# Design review of a minibinder against a putative pre-16S rRNA nuclease

The target was a putative pre-16S rRNA nuclease from the Microgenomates group.

Target sequence: MKYLGIDFGLRRVGLATSDGELASPLKIIEGKNLKELIKKVLEESMGFDRIVVGMPEGKTGKMVNGFINNLKKHGLEVVEADETLSSREAQSIAVISGVSRKKRKFNDDKAAAIILQNYLDTL

Starting binder sequence: SEEEEEEAISLIIRALRIIYLTLYLLYFDVKEEAEEEKEGEGGEEKEKLAAILLKIDRFLRRILKRLRRKKRAQ

Modelled complex:
């Protein structure tokens, strides 16, 4: 089974992929607006069996729901992640990455990999 | 007490999660560096480090899965 993990943002979307064991960062997709981002991500999604979408808090959640509905309308199997990174967990990871690391960056595709791996760990 | 034991298990689970997430993210950083240095001894050493990081991460995730199953079963 081929999985795609999505970390949805306003202008950038992080993608991760897995065959069921290890989730790995795939790429970051950028767009001028939400419509362009949705089109690009839809194209990337067509080769996967299950799409796992991170559910952010706040008004971004409304955009994610609209995106999920669009994927489902194209016949894709979509799972909403039960858990996103909490604000505390995200801050802890940022501190560890920023303080203890020379120049490591936390990128959107790595966030998508965390989301996907957390989902795979529940199976 | 049972309540104190449950709180201790929950703390351990949170600590393990922070640790394996850190190793997981570090694994990808080291893999990227290894790919950038794919020629030479630097790349080979980083590939070996990445393999060790992944082994530890997978081990800790298995422990976490067992702790979560035990907690749910109660």
């Amino acid at each position: 089974m081929k999985y795609l993990g999505i970390d949805f943002g306003l202008r950038r979307v992080g993608l991760a992929t897995s065959d069921g064991e290890l989730a790995s960062p795939l790429k970051i997709i950028e767009g001028k607006n939400l419509k362009e981002l949705i089109k690009k991500v839809l194209e990337e999604s067509m080769g996967f069996d299950r799409i796992v979408v991170g559910m952010p808090e706040g008004k971004t959640g409304k955009m994610v729901n609209g995106f999920i509905n669009n994927l489902k309308k194209h016949g894709l199997e979509v799972v909403e992640a039960d858990e996103t990174l909490s604000s505390r967990e995200a801050q802890s990871i940022a501190v560890i990455s920023g303080v203890s690391r020379k120049k490591r960056k936390f990128n959107d595709d790595k966030a998508a990999a965390i989301i996907l791996q957390n989902y795979l760990d529940t199976l | 007490s049972e309540e104190e034991e449950e709180e201790a298990i929950s703390l351990i689970i949170r600590a393990l999660r922070i640790i394996y997430l850190t190793l997981y993210l570090l694994y990808f950083d080291v893999k990227e560096e290894a790919e950038e240095e794919k020629e030479g001894e630097g790349g080979e050493e980083k590939e070996k480090l990445a393999a060790i990081l992944l082994k530890i991460d997978r081990f800790l995730r298995r422990i976490l899965k067992r702790l979560r199953r035990k907690k749910r079963a109660q």

All structures and effects on binding below were computed, so they are plausible estimates rather than measurements.

1. The first mutant combined Y20K/L21N/Y24F/D29N in the binder's first helix. Y20 had grazed target N118, L21 had packed against target I93 and I114, Y24 had hydrogen-bonded to the target backbone at A23 and A113, and D29 had paired with target R104 and K110. Predicted binding was stronger, and this became the parent sequence. K20 formed a salt bridge with target E83, both K20 and N21 hydrogen-bonded to target N118, F24 lay against target L22, I114 and Q117, and N29 hydrogen-bonded to target K110. The new polar contacts may have helped, but no substitution could be credited alone.

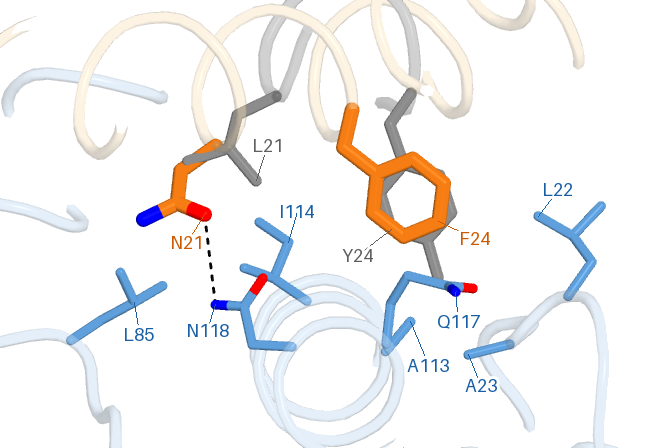
Y24F and L21N are shown near target L22, A23, I114, Q117 and N118, with old side chains gray, new ones orange and target residues blue. In every panel, a dashed line is a polar contact in that particular model; the text counts only contacts that most of the models share.

2. T22I replaced a first-helix threonine that only brushed target I93 and I96. Predicted binding was essentially unchanged, and the parent sequence was kept. The isoleucine packed against target I93, apparently to little advantage.

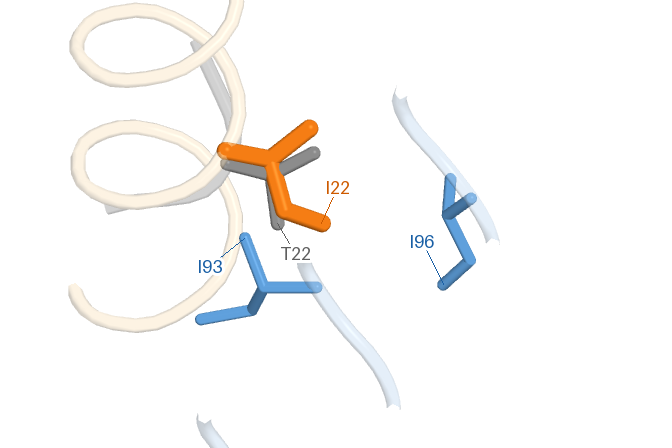
T22I is shown beside target I93 and I96.

3. E32Y changed a first-helix glutamate that had formed a salt bridge with target K110. The result was a predicted loss. The tyrosine rested against target K103 instead, probably a poor exchange for a pair of opposite charges.

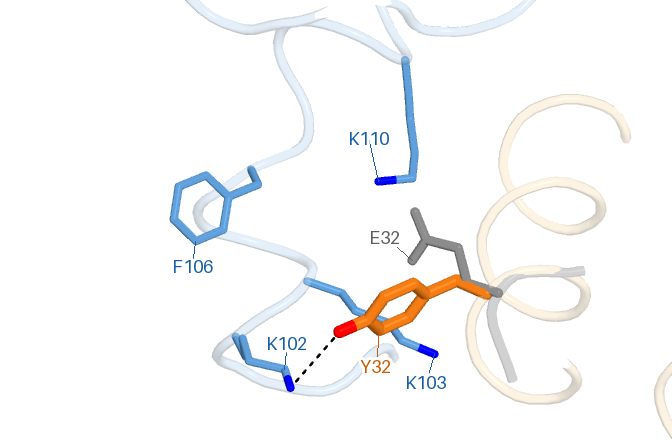
E32Y is shown with target K103, F106 and K110.

4. R17H/I18L/L25V/R61D spanned both helices. R17 had paired with target E83, I18 had lacked a steady contact, L25 had packed against target I93, A94 and K110, and second-helix R61 had engaged target Q117, N118 and D121. The predicted effect was negative. The binder shifted, with H17 and L18 scarcely reaching the target, V25 touching target A94 and I114, and D61 sitting beside the like charge of target D121. Lost salt bridges and repulsion were plausible causes, though neither was isolated.

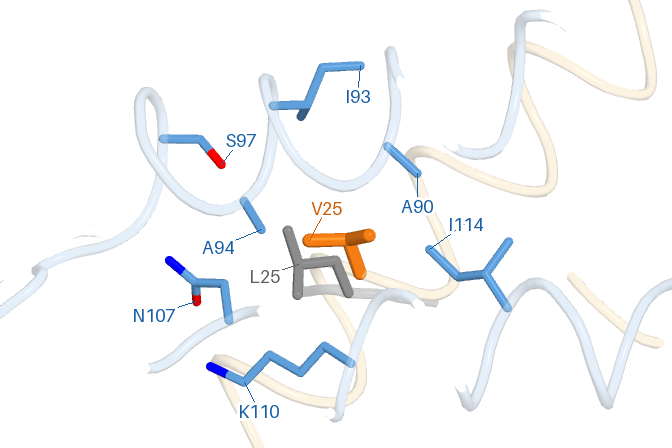
L25V is shown among target I93, A94, K110 and I114.

5. N21W replaced the asparagine that touched target I114 and hydrogen-bonded to target N118. This was predicted to weaken binding. The tryptophan packed against target A90, I114 and I115, but the hydrogen bond disappeared, and binder K20 left target E83 and N118 for D121. Extra nonpolar contact apparently did not repay the disturbed polar network.

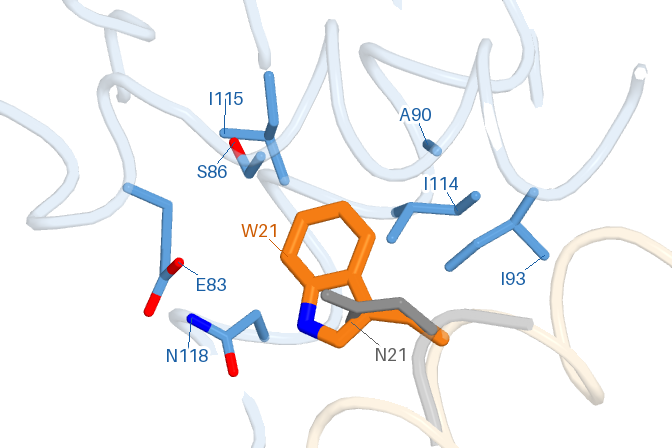
N21W is shown with target A90, I114, I115 and N118.

6. Y27F removed the hydroxyl from a first-helix tyrosine that lightly touched target L22. Predicted binding was weaker. The phenylalanine had no steady partner, and binder L26 lost its contact with target S97, but these small changes did not clearly explain the result.

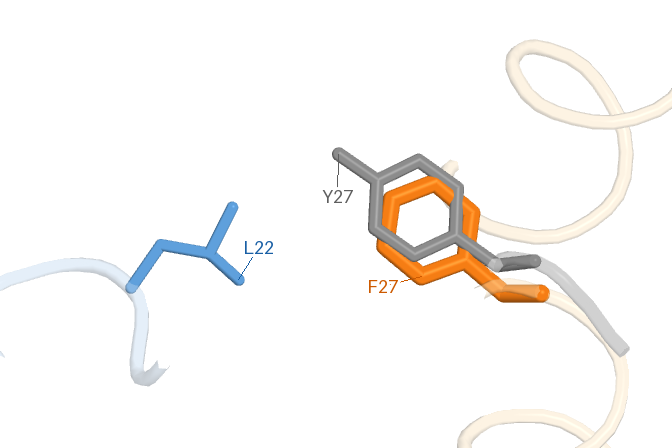
Y27F is shown next to target L22.

7. K20T/F24V/L25T/K65V introduced four short, branched side chains. K20 had bonded to target E83 and N118, F24 had covered target L22, I114 and Q117, L25 had met target I93, A94 and K110, and second-helix K65 had grazed target D121 and L123. A large predicted loss followed. The binder moved: T20 had no steady contact, V24 only skimmed target L22 and I114, T25 touched target I93 and S97, and V65 touched target D121. Shrinking the adjacent hydrophobic residues at binder positions 24 and 25 may have contributed.

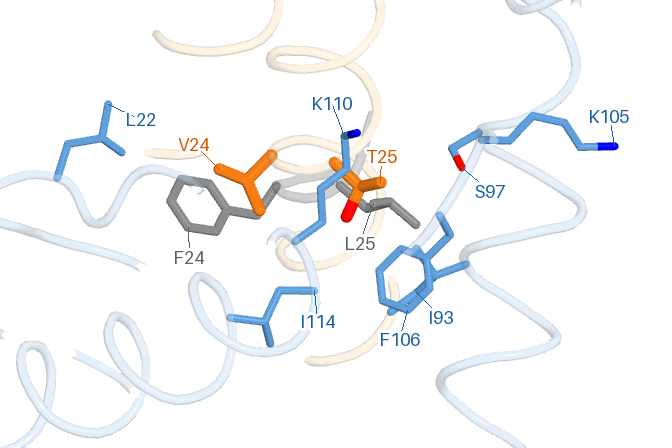
L25T and F24V are shown with target L22, I93, S97, K110 and I114.

8. K20N changed only the lysine that bonded to target E83 and N118. The predicted effect was neutral, so the lysine stayed. The asparagine made no steady contact, which suggested that those bonds were dispensable, although a new salt bridge between binder E36 and target K103 may have compensated.

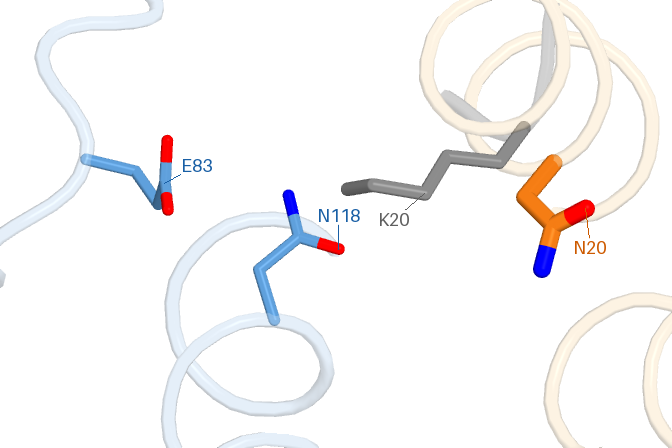
K20N is shown near target E83 and N118.

9. The next mutant carried F24I/F28H/N29K/L54F. F24 had packed against target L22, I114 and Q117, and F28 against target S24, P25, K110 and A113. N29 had hydrogen-bonded to target K110, and second-helix L54 had touched target L22. Predicted binding stayed about level, and the substitutions were not kept. I24 retained target I114 and Q117, H28 hydrogen-bonded to the backbone of target A23, F54 retained target L22, and K29 approached the like charge of target K110. Favorable and unfavorable changes may have cancelled.

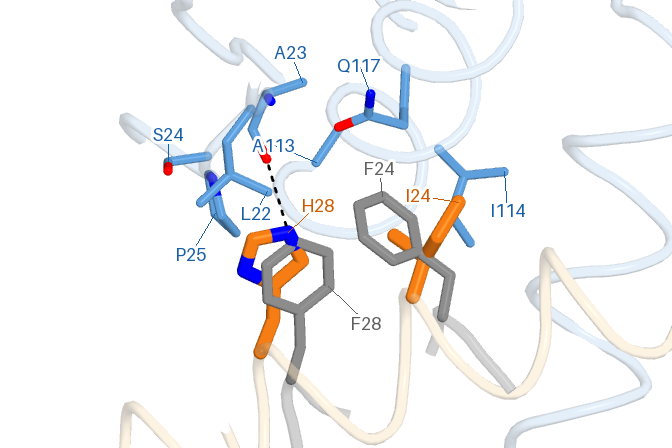
F28H and F24I are shown with target A23, S24, P25, I114 and Q117.

10. N21L/F24Y/Y27K/N29V restored two starting residues and changed two others. N21 and N29 had hydrogen-bonded to target N118 and K110 respectively, F24 had lain on target L22, I114 and Q117, and Y27 had brushed target L22. The combination was predicted to weaken binding. In a shifted pose, Y24 regained its bond to the backbone of target A23, L21 met target E89 and N118, V29 met target F106, and K27 had no steady partner. Losing both asparagine hydrogen bonds and the salt bridges to target E83 may have outweighed the additions.

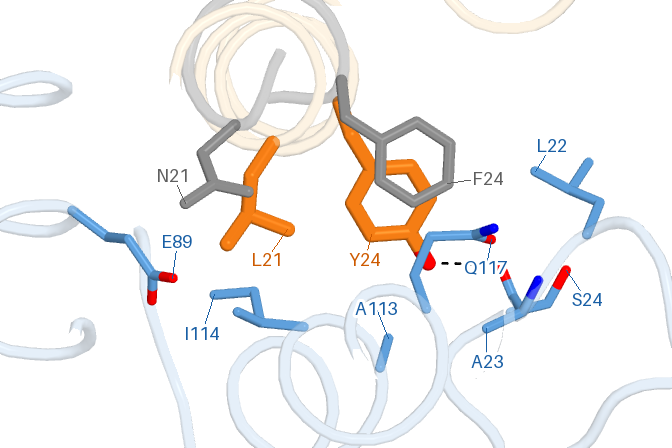
F24Y and N21L are shown with target A23, E89, I114 and Q117.

11. T22L again replaced the threonine at the edge of target I93 and I96. It gave a predicted gain and became part of the parent sequence. The leucine packed against target I93, while binder K20 lost its salt bridge with target E83. Isoleucine had reached the same partner without benefit, so that contact alone was no explanation. Leucine's different branching, or its greater preference for helices, may have mattered.

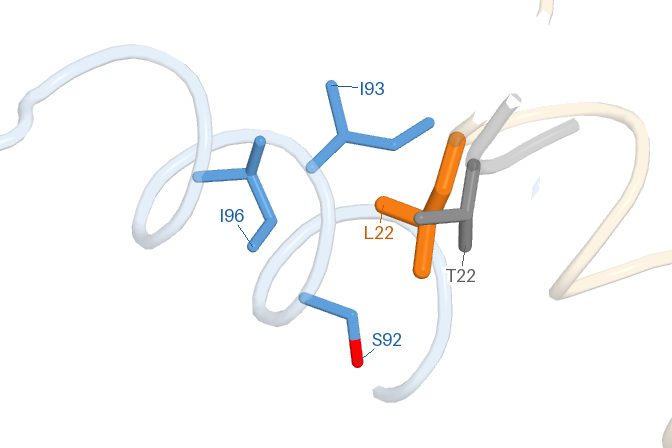
T22L is shown beside target S92, I93 and I96.

12. R17M exchanged the first-helix arginine paired with target E83 for an uncharged side chain. Predicted binding was weaker than for the new parent sequence. The methionine found no steady contact, and binder N29 lost its hydrogen bond to target K110. A positive charge facing target E83 therefore seemed useful.

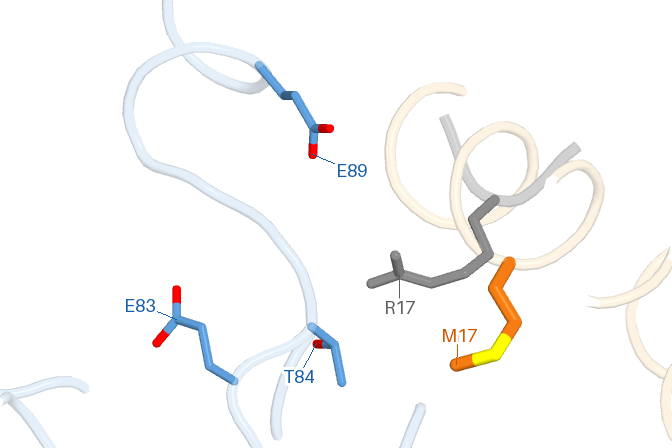
R17M is shown with target E83, T84 and E89.

13. N21R put a long, charged residue in place of the asparagine contacting target I114 and N118. The predicted effect was strongly negative. The arginine formed salt bridges with target E83 and E89 and still touched both former partners, but lacked the hydrogen bond to target N118. As with tryptophan, the site appeared to prefer a compact hydrogen-bonding group to a larger one with additional contacts.

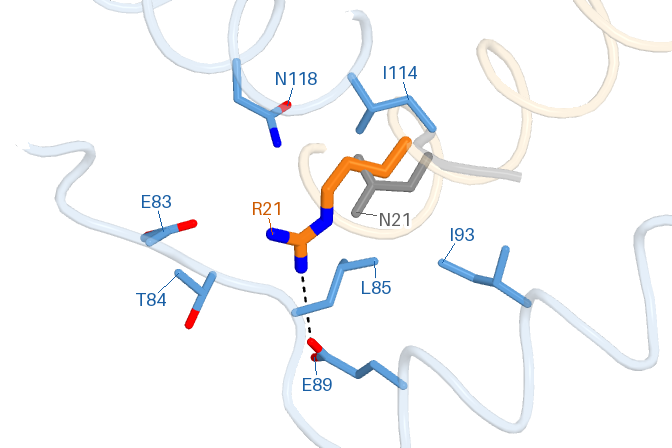
N21R is shown among target E83, E89, I114 and N118.

14. R17L/F28Y/L54K/R58W altered both helices. R17 and R58 had formed salt bridges with target E83 and D121 respectively, F28 had covered target S24, P25, K110 and A113, and L54 had rested on target L22. Predicted binding was much weaker. Y28 added hydrogen bonds to target A23 and S24, but L17, K54 and W58 made little or no contact, and binder R61 also lost its salt bridge with target D121. The loss of several charge pairs probably contributed.

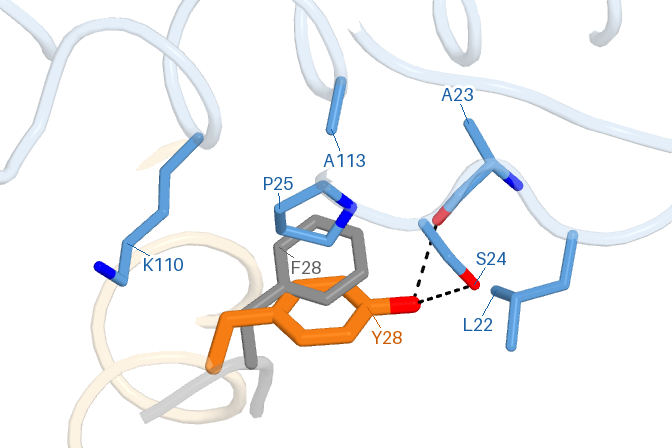
F28Y is shown with target A23, S24, P25 and K110.

15. R61H replaced a second-helix arginine paired with target D121. There was no appreciable predicted change, and the arginine was retained. The histidine touched target D121 without a salt bridge, perhaps tolerated because binder R58 could supply one.

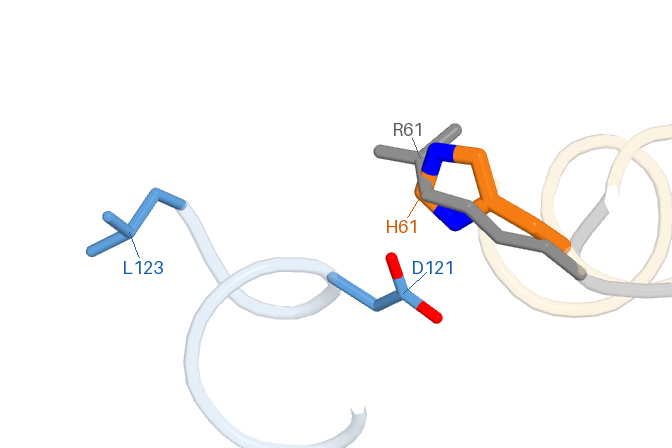
R61H is shown near target D121 and L123.

16. F28L removed the aromatic ring lying against target S24, P25, K110 and A113. This was predicted to strengthen binding, and the mutant became the parent sequence. The leucine kept target P25 and K110, while binder F24 gained contact with target A113. A smaller hydrophobic residue may have let the neighboring turn of the helix settle more closely.

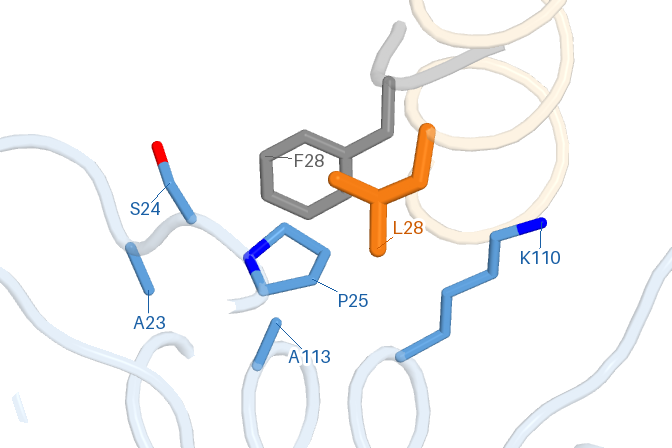
F28L is shown with target S24, P25, K110 and A113.

17. L28E placed an acid where that leucine touched target P25 and K110. The outcome was a predicted loss. The glutamate kept both contacts but formed no salt bridge with target K110, so it probably paid the cost of partly burying a charge with little return.

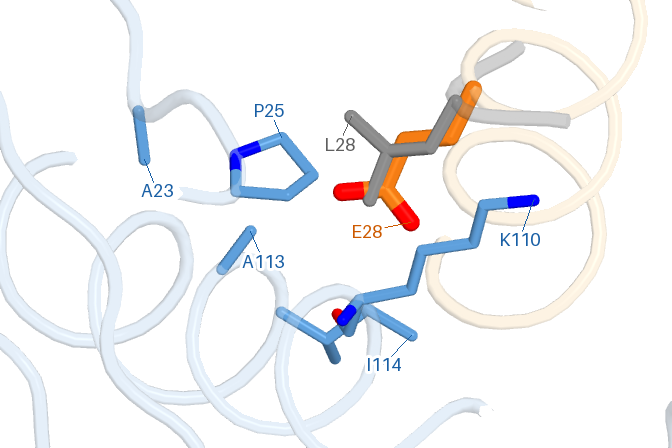
L28E is shown beside target P25 and K110.

The best design was mutant 16, which carried Y20K/L21N/T22L/Y24F/F28L/D29N relative to the start and had much stronger predicted binding, with a confidently modelled interface.

Final binder sequence: SEEEEEEAISLIIRALRIIKNLLFLLYLNVKEEAEEEKEGEGGEEKEKLAAILLKIDRFLRRILKRLRRKKRAQ

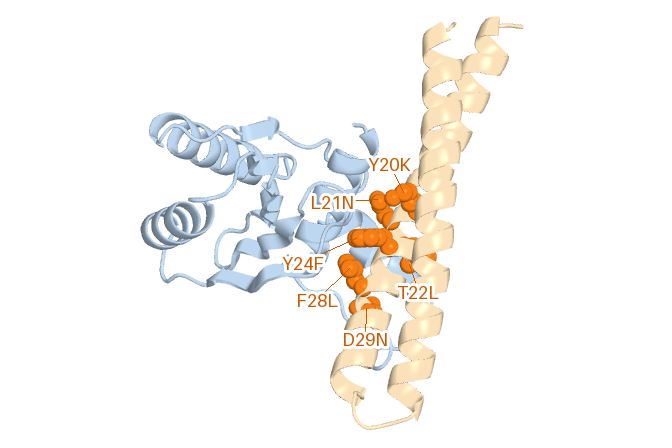
The final complex is shown with the target pale blue, the binder pale orange and the side chains that differ from the start as orange spheres.

Overall, the predictions favored a first helix with a hydrophobic face: leucine at binder position 22 against target I93, F24 against target L22, A113, I114 and Q117, L25 against target K110 and I114, and L28 against target P25 and K110. Single substitutions supported the leucines at 22 and 28, whereas 24 and 25 were changed only in combinations. The predictions also favored a small polar N21 for target N118, a basic R17 near target E83, an acidic E32 for target K110, and tyrosine over phenylalanine at binder position 27. The second helix supplied L54 for target L22 and positive charge for target D121, although binder R61, like K20, tolerated a replacement. The predictions argued against bulky residues at binder position 21, an acid at 28, removing the charge at 17 or 32 and, less certainly, shrinking 24 and 25 together.